# A nanobody at the edge of a UPF0033 domain

The starting design is a nanobody that lays its CDR3 loop alongside a strand of its target, a UPF0033 domain-containing protein from Microbulbifer. Every structure here, and every gain, loss or tie, is computed rather than measured.

Target: MTNSSGPATADIPAAGLRADVTVDARRLPCPQPLLLMRRALRQQAAGTVVEVLATDSGSWRDFHSFAQLSGTQLLRAEQRQDHYCYWLRASE

Starting design: QLQLVESGGGLVQAGGSMRLSCAASRNVINYEIGWHRQAPGKQRELVAKITAGSIKYADSVKGRFTISRDNTKNTVYLQMNSLKVEDTAVYYCAAYNWEINIIYWGQGTQVTVSS

Folding the sequences together gives this model.
Amino acid sequence: MTNSSGPATADIPAAGLRADVTVDARRLPCPQPLLLMRRALRQQAAGTVVEVLATDSGSWRDFHSFAQLSGTQLLRAEQRQDHYCYWLRASE
Amino acid sequence: QLQLVESGGGLVQAGGSMRLSCAASRNVINYEIGWHRQAPGKQRELVAKITAGSIKYADSVKGRFTISRDNTKNTVYLQMNSLKVEDTAVYYCAAYNWEINIIYWGQGTQVTVSS
Repeated sequence: MTNSSGPATADIPAAGLRADVTVDARRLPCPQPLLLMRRALRQQAAGTVVEVLATDSGSWRDFHSFAQLSGTQLLRAEQRQDHYCYWLRASE
Repeated sequence: QLQLVESGGGLVQAGGSMRLSCAASRNVINYEIGWHRQAPGKQRELVAKITAGSIKYADSVKGRFTISRDNTKNTVYLQMNSLKVEDTAVYYCAAYNWEINIIYWGQGTQVTVSS
């Protein structure tokens, strides 16, 4: 059973992982979180850390598959009490 | 794409005042601009936000903090009066672009209120 006693709260990532940009894709159905993330990444300088917030559980597979297929660095993925949080690094 | 730079933080005694500035790299008149803060061990929380048509404050700062903007300088301000030790936090400027659901964050500025 997932509970709120985990390391990070819904709004703040765990210590050490700072985001430069947040994409708020909560309450959007798949594939919208992935599409918004891809748009955001294309607009960022290399090395920029993009945080994505999503609630649709399908985002988990979408983000992991995208990172694997595209080579985009997925720095961390977390399942929190009421959403998912993903951190990606923009590539050159 | 949009950079935000906070300034104006520092050490202040309780009851004192301080003004924070958030300089944007381009015009932000059509963005929702806000100040958020994060105290040690706590979640980041909204302090104040401003759009073209409205201003909103967290209940904990109403009557003490005032948000304003100067569009000729692409700068948003947070005037903080009657500061309390509980106001101690890193203050972040954020700009929300609702058309693409992106929040741009500044690096933060430390505000420390001593008793």

Numbering runs sequentially along each chain, with no antibody scheme, and residues are the binder's unless marked as the target's.

Asn101, Ile103 and framework Trp105 form backbone-to-backbone hydrogen bonds with target Asp24, Thr22 and Asp20 respectively, much as neighbouring strands do in a sheet. Asn101 and Ile102 also lean on a helix, at target Leu36 and Ala40. Tyr104 and Trp105 cover target Val21, and Gln107 hydrogen-bonds to target Arg18.

Each design is made from, and compared with, the best one so far, called the template.

## CDR3 against the helix and strand

Q: Do Gly53 to Thr, Ile100 to Phe and Ile102 to Leu loosen the binder's predicted hold?

A: No, the modelled hold becomes firmer, and this design becomes the template. Ile100 only grazes the helix, whereas Phe100 rests against target Arg39, and an aromatic face generally suits arginine's flat, charged end. Position 102 trades target Ala40 for target Val23, another nonpolar partner. Position 53 has no lasting contact before or after, so the CDR3 changes are the likelier contributors, though neither is isolated.

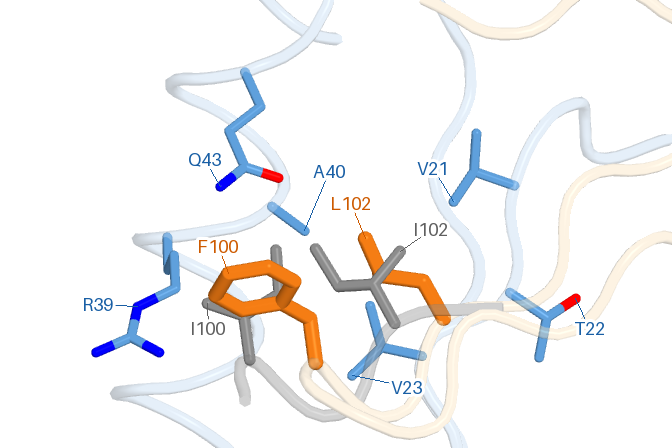
Ile102 to Leu and Ile100 to Phe near target Val23, Arg39 and Ala40, with old side chains gray, new ones orange and target residues blue. Each close-up shows one of several predicted models, with close polar atoms joined by dashes; the text goes by what most predictions agree on, which may be fewer bonds.

Q: Is predicted binding lost with Tyr96 to Pro and Leu102 to Gly?

A: Yes, it is predicted to decline sharply, and the template stays. No reliable pose emerges, so any explanation is an inference. Glycine removes the side chain that meets target Val23, and although Tyr96 has no stable contact, proline there could distort the base of the loop.

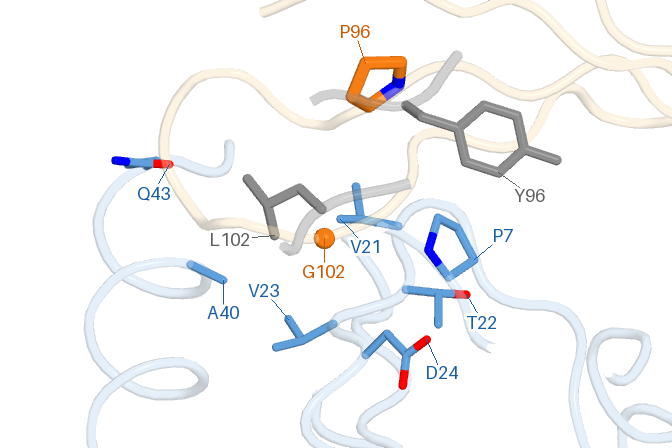
Leu102 to Gly and Tyr96 to Pro, laid onto the template's pose, with target Pro7, Val23 and Ala40.

## CDR2 and the CDR3 loop

Q: Good or bad for predicted binding: Lys56 to Asp and Glu99 to Pro?

A: Good, by the prediction, and both are carried forward. The binder shifts on the target, but neither position makes lasting contact before or after, so the contacts leave the gain unexplained. Proline may help by limiting the loop's flexibility.

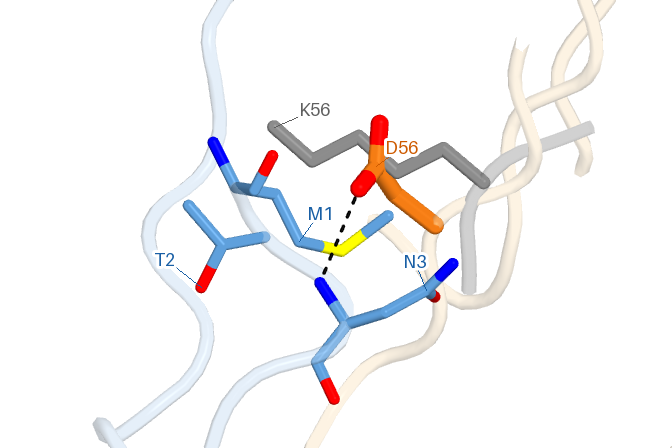
Lys56 to Asp, with target Met1, Thr2 and Asn3.

Q: May I ask whether Asp56 to Glu, Leu102 to Val and Ile103 to Tyr weaken the modelled hold?

A: Yes, the predicted hold is reduced, and the template stands. Leu102 sits against target Val23, which the shorter valine only brushes, and Asn101 loses its contact with target Leu36. Tyr103 keeps isoleucine's contacts and adds target Thr9, while Gln1 gains a hydrogen bond to the backbone of target Ala45. Position 56 stays clear. The added contacts apparently fail to offset the costs.

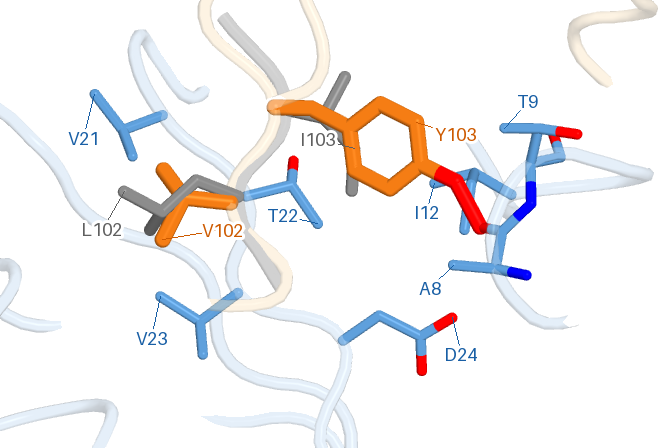
Ile103 to Tyr and Leu102 to Val, with target Thr9, Ile12, Thr22 and Val23.

Q: Is computed binding lost with Ile55 to Thr, Asp56 to Thr and Tyr96 to His?

A: Yes, computed binding declines, so none is kept. The CDR2 positions have no settled contact either way. His96 gives up tyrosine's faint touch on target Ile12, the pose moves, and Asn101 parts from target Leu36. The cost may be indirect, arising from how the loop sits.

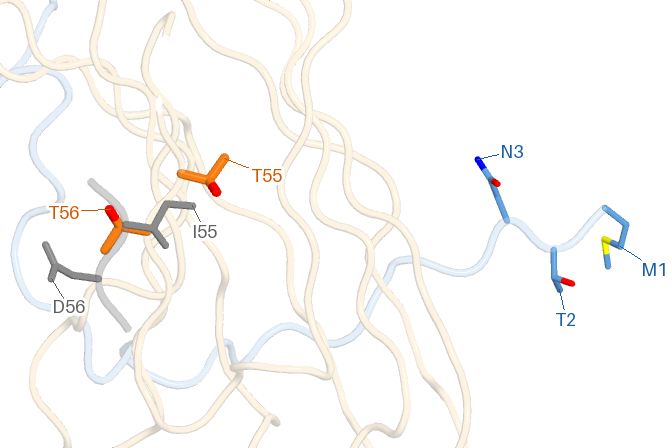
Asp56 to Thr and Ile55 to Thr, with target Met1, Thr2 and Asn3.

Q: Good or bad for modelled binding: Ile55 to Thr, Asp56 to Thr, Tyr96 to Ile and Leu102 to Glu?

A: Very bad, in the prediction, with no dependable pose, and the template is unchanged. The CDR2 substitutions repeat those of the previous design, so the further drop points to positions 96 and 102. Glutamate would put a charge where leucine meets nonpolar target Val23, a plausible penalty, though Ile96 may share the blame.

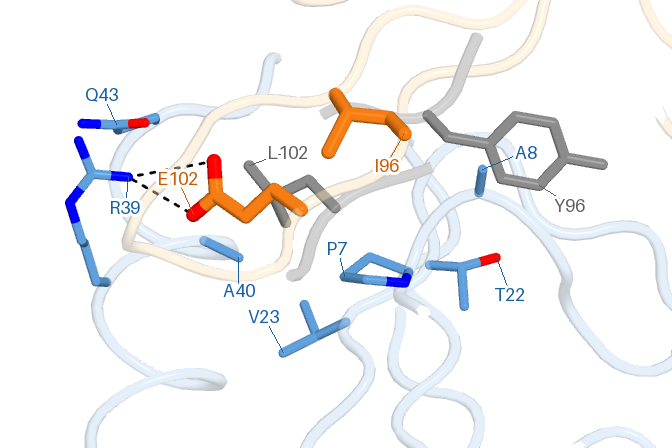
Leu102 to Glu and Tyr96 to Ile, with target Pro7, Val23 and Ala40.

Q: Would Tyr31 to Leu, Asp56 to Glu and Phe100 to Leu reduce the predicted hold?

A: No, the expected hold is about the same, and the template remains. Positions 31 and 56 stay out of regular contact. In a shifted pose, Leu100 hydrogen-bonds to target Arg39 through its backbone, replacing the packing of the phenylalanine. This suggests that a ring is not the only way to meet that arginine.

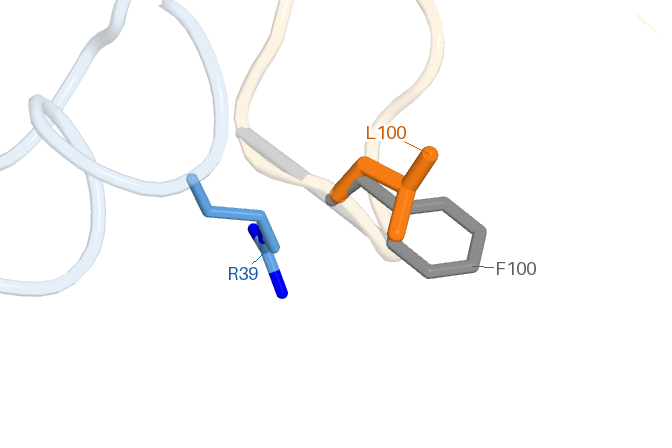
Phe100 to Leu beside target Arg39.

## The side chains of the paired strand

Q: Is predicted binding lost with Trp98 to Lys, Asn101 to Leu, Leu102 to Val and Ile103 to Tyr?

A: No, the prediction is a large gain, and all four enter the template. The pose shifts, but the backbone bonds to target Asp24 and Thr22 persist. Leu101 gives up asparagine's extra hydrogen bond to target Asp24 and its contact with target Leu36, settling instead against target Leu28, a natural hydrophobic match. Val102 makes only light contact, Tyr103 lacks isoleucine's packing on target Ile12 and Thr22, and position 98 has no regular partner either way.

Val102 and Tyr103 also appear in the earlier, poorer design with Glu56. That makes Leu101 an appealing explanation, although Lys98 or the retained Asp56 could matter too.

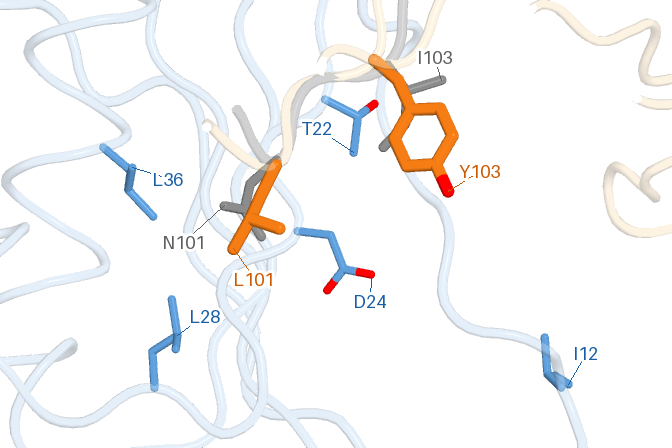
Ile103 to Tyr and Asn101 to Leu, with target Thr22, Asp24, Leu28 and Leu36.

Q: Good or bad for computed binding: Leu101 to Tyr, Tyr103 to Arg and Tyr104 to Asn?

A: Bad, by a wide predicted margin, so the template stays. The binder moves, yet positions 101 and 103 keep their backbone bonds, and Tyr101 reaches both target Leu28 and Leu36. Asn104, however, only skims target Val21, which tyrosine covers. Uncovering that nonpolar side chain may be part of the cost.

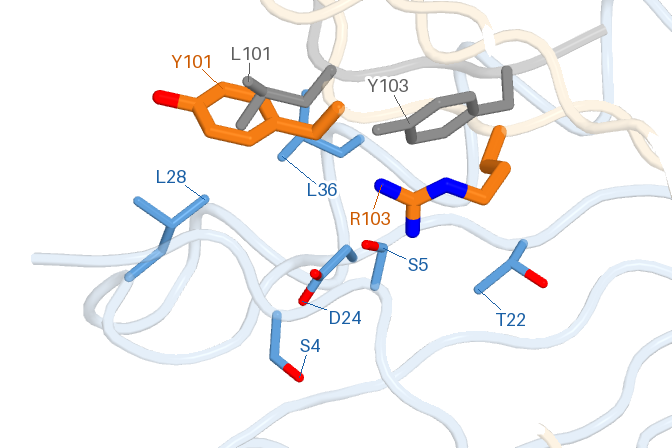
Leu101 to Tyr and Tyr103 to Arg, with target Thr22, Asp24, Leu28 and Leu36.

Q: Do Phe100 to Trp, Leu101 to His, Val102 to Ile and Tyr103 to Arg lessen the modelled hold?

A: Yes, the modelled hold weakens, and the design is set aside. In the altered pose, Trp100 still lies against target Arg39, His101 adds a hydrogen bond to target Asp24 and contact with target Leu36, and Ile102 presses on target Val21 and Ala40. The backbone bonds at 101 and 103 survive. These contacts do not explain the decline, though this design and the previous one both replace Leu101 and introduce Arg103.

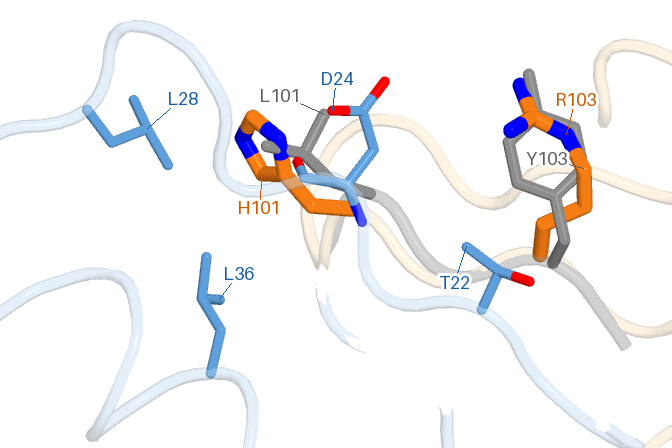
Leu101 to His and Tyr103 to Arg, with target Thr22, Asp24, Leu28 and Leu36.

## The positions facing the helix

Q: Is predicted binding lost with Ile33 to Val, Thr51 to Ser, Pro99 to Ala and Phe100 to Tyr?

A: No, it is predicted to be roughly preserved, and the template is retained. The pose changes, but Tyr100 meets target Arg39 as phenylalanine does, which fits their similar rings. The other positions make no sustained contact before or after. Pro99 appears dispensable in this combination.

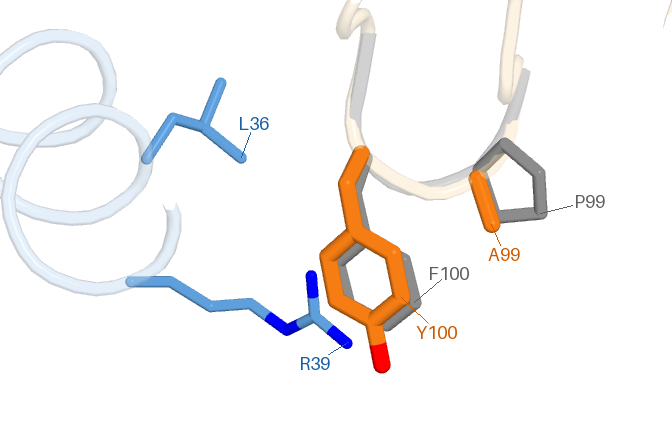
Phe100 to Tyr and Pro99 to Ala, with target Leu36 and Arg39.

Q: Good or bad for expected binding: Phe100 to Gln and Val102 to Gly?

A: Very bad, as computed, and neither is kept. Gln100 still rests on target Arg39 and adds a hydrogen bond to target Gln43. Gly102 loses valine's light touches on target Val21 and Ala40. Valine favors an extended backbone while glycine is flexible, so the paired strand may suffer, but the lost ring at 100 cannot be excluded.

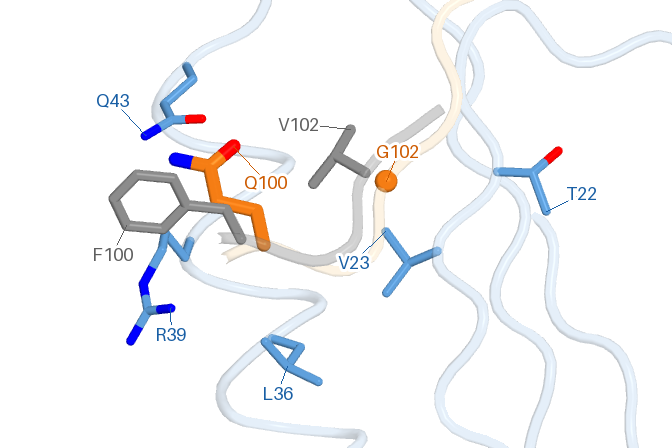
Phe100 to Gln and Val102 to Gly, with the template laid onto the new pose, near target Val23, Arg39 and Gln43.

Q: Might Thr51 to Ser, Phe100 to His and Val102 to Leu reduce the computed hold?

A: Yes, the computed hold is reduced, leaving the template in place. His100 keeps the contact with target Arg39 and adds a hydrogen bond, Leu102 meets target Val21 and Val23 more fully than valine, and position 51 remains uninvolved. The pose shifts, but these contacts offer no clear reason for the loss.

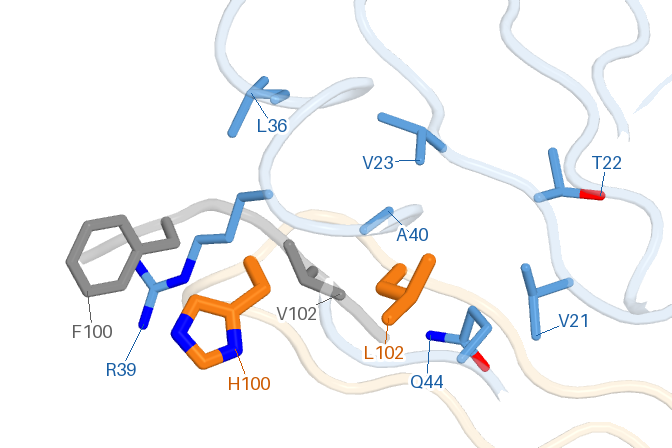
Val102 to Leu and Phe100 to His, with target Val21, Val23 and Arg39.

## Along the CDR3 edge

Q: Is modelled binding lost with Phe100 to Leu, Leu101 to Ile, Tyr103 to Ser and Tyr104 to Phe?

A: Yes, modelled binding falls steeply, and the template stays. With no trustworthy pose, the new contacts are unknown. Leu100 is tolerated in an earlier design, so suspicion leans toward the others: isoleucine may fit target Leu28 differently, serine favors strands less than tyrosine, and Phe104 lacks tyrosine's hydroxyl.

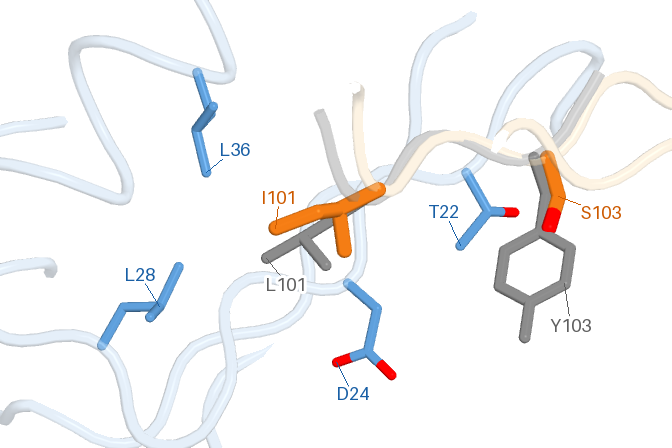
Tyr103 to Ser and Leu101 to Ile, with target Thr22, Asp24 and Leu28.

Q: Good or bad for predicted binding: Val28 to Thr, Phe100 to Tyr, Leu101 to Asn and Val102 to Leu?

A: Bad, with a large predicted loss, so nothing is carried forward. Binder position 28 has no lasting contact, Tyr100 stays on target Arg39, and Leu102 leans on target Val21 and Val23. Asn101 recovers its extra bond to target Asp24 and its contact with target Leu36, but leaves target Leu28. This supports the value of Leu101 without isolating it.

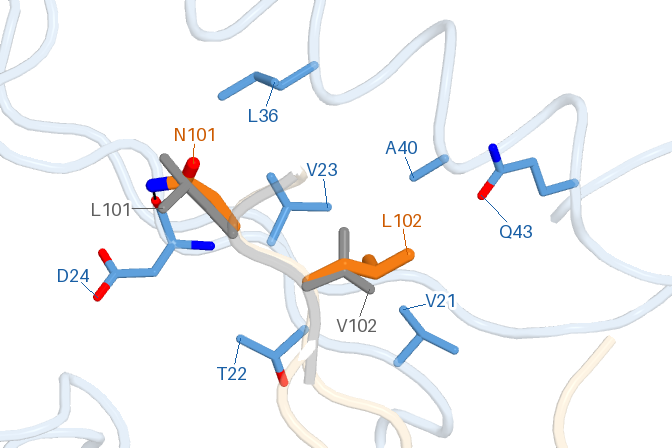
Leu101 to Asn and Val102 to Leu, with the template laid onto the new pose, near target Val21, Val23, Asp24 and Leu36.

Q: Do Leu101 to Val, Tyr103 to Leu and Tyr104 to Pro weaken the expected hold?

A: Yes, the expected hold is greatly reduced, with no credible pose, and the template stands. Valine may be too short to reach target Leu28. Proline removes the ring covering target Val21 and could kink the backbone between positions 103 and 105, which both pair with the target. The part played by Leu103 cannot be separated.

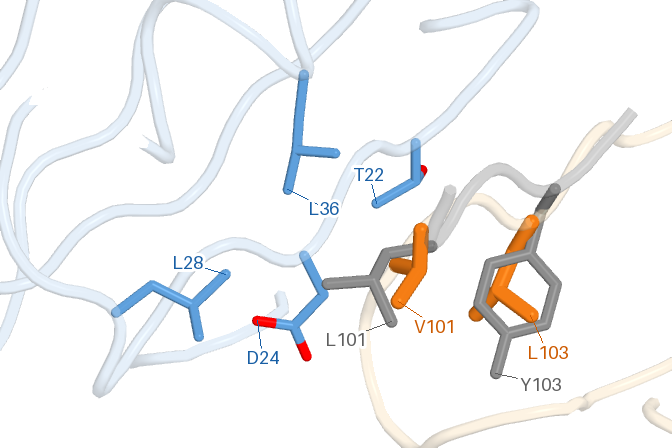
Tyr103 to Leu and Leu101 to Val, with target Thr22, Asp24 and Leu28.

## The interface as a whole

The best design overall is: QLQLVESGGGLVQAGGSMRLSCAASRNVINYEIGWHRQAPGKQRELVAKITATSIDYADSVKGRFTISRDNTKNTVYLQMNSLKVEDTAVYYCAAYNKPFLVYYWGQGTQVTVSS

It differs from the start by Thr53, Asp56, Lys98, Pro99, Phe100, Leu101, Val102 and Tyr103. Its predicted binding is far better and its interface is confidently modelled, although framework Arg44 lies near target Arg18, a possible source of repulsion.

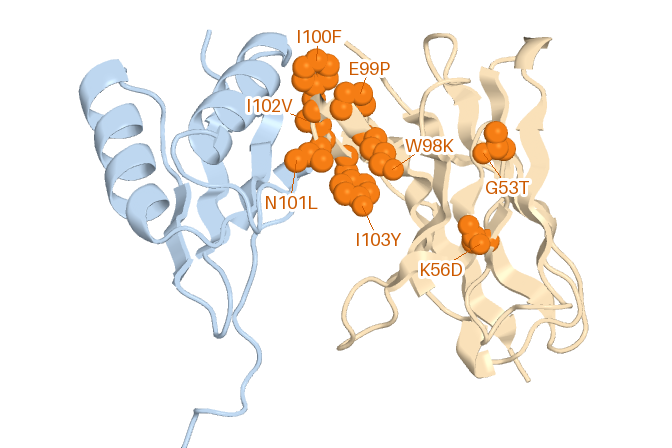
The whole final complex, with the target pale blue, the binder pale orange and side chains that differ from the start as orange spheres.

The predictions favor a binder whose backbone at 101, 103 and 105 pairs with target Asp24, Thr22 and Asp20. On that frame, they favor leucine at 101 against target Leu28, a nonpolar side chain at 102, and Tyr104 with Trp105 over target Val21. Val102 and Tyr103 do best alongside Lys98 and Leu101, so their value seems to depend on context. Position 100, facing target Arg39, takes phenylalanine, with tyrosine or leucine tolerated in some combinations.

The predictions disfavor designs with glycine or glutamate at 102, arginine at 103, proline at 96, or any tested replacement of Leu101 or Tyr104. Since substitutions always come in groups, these preferences are inferences. Extra hydrogen bonds are no guarantee of improvement here: what the predictions appear to favor is an intact paired strand with well-fitted hydrophobic side chains.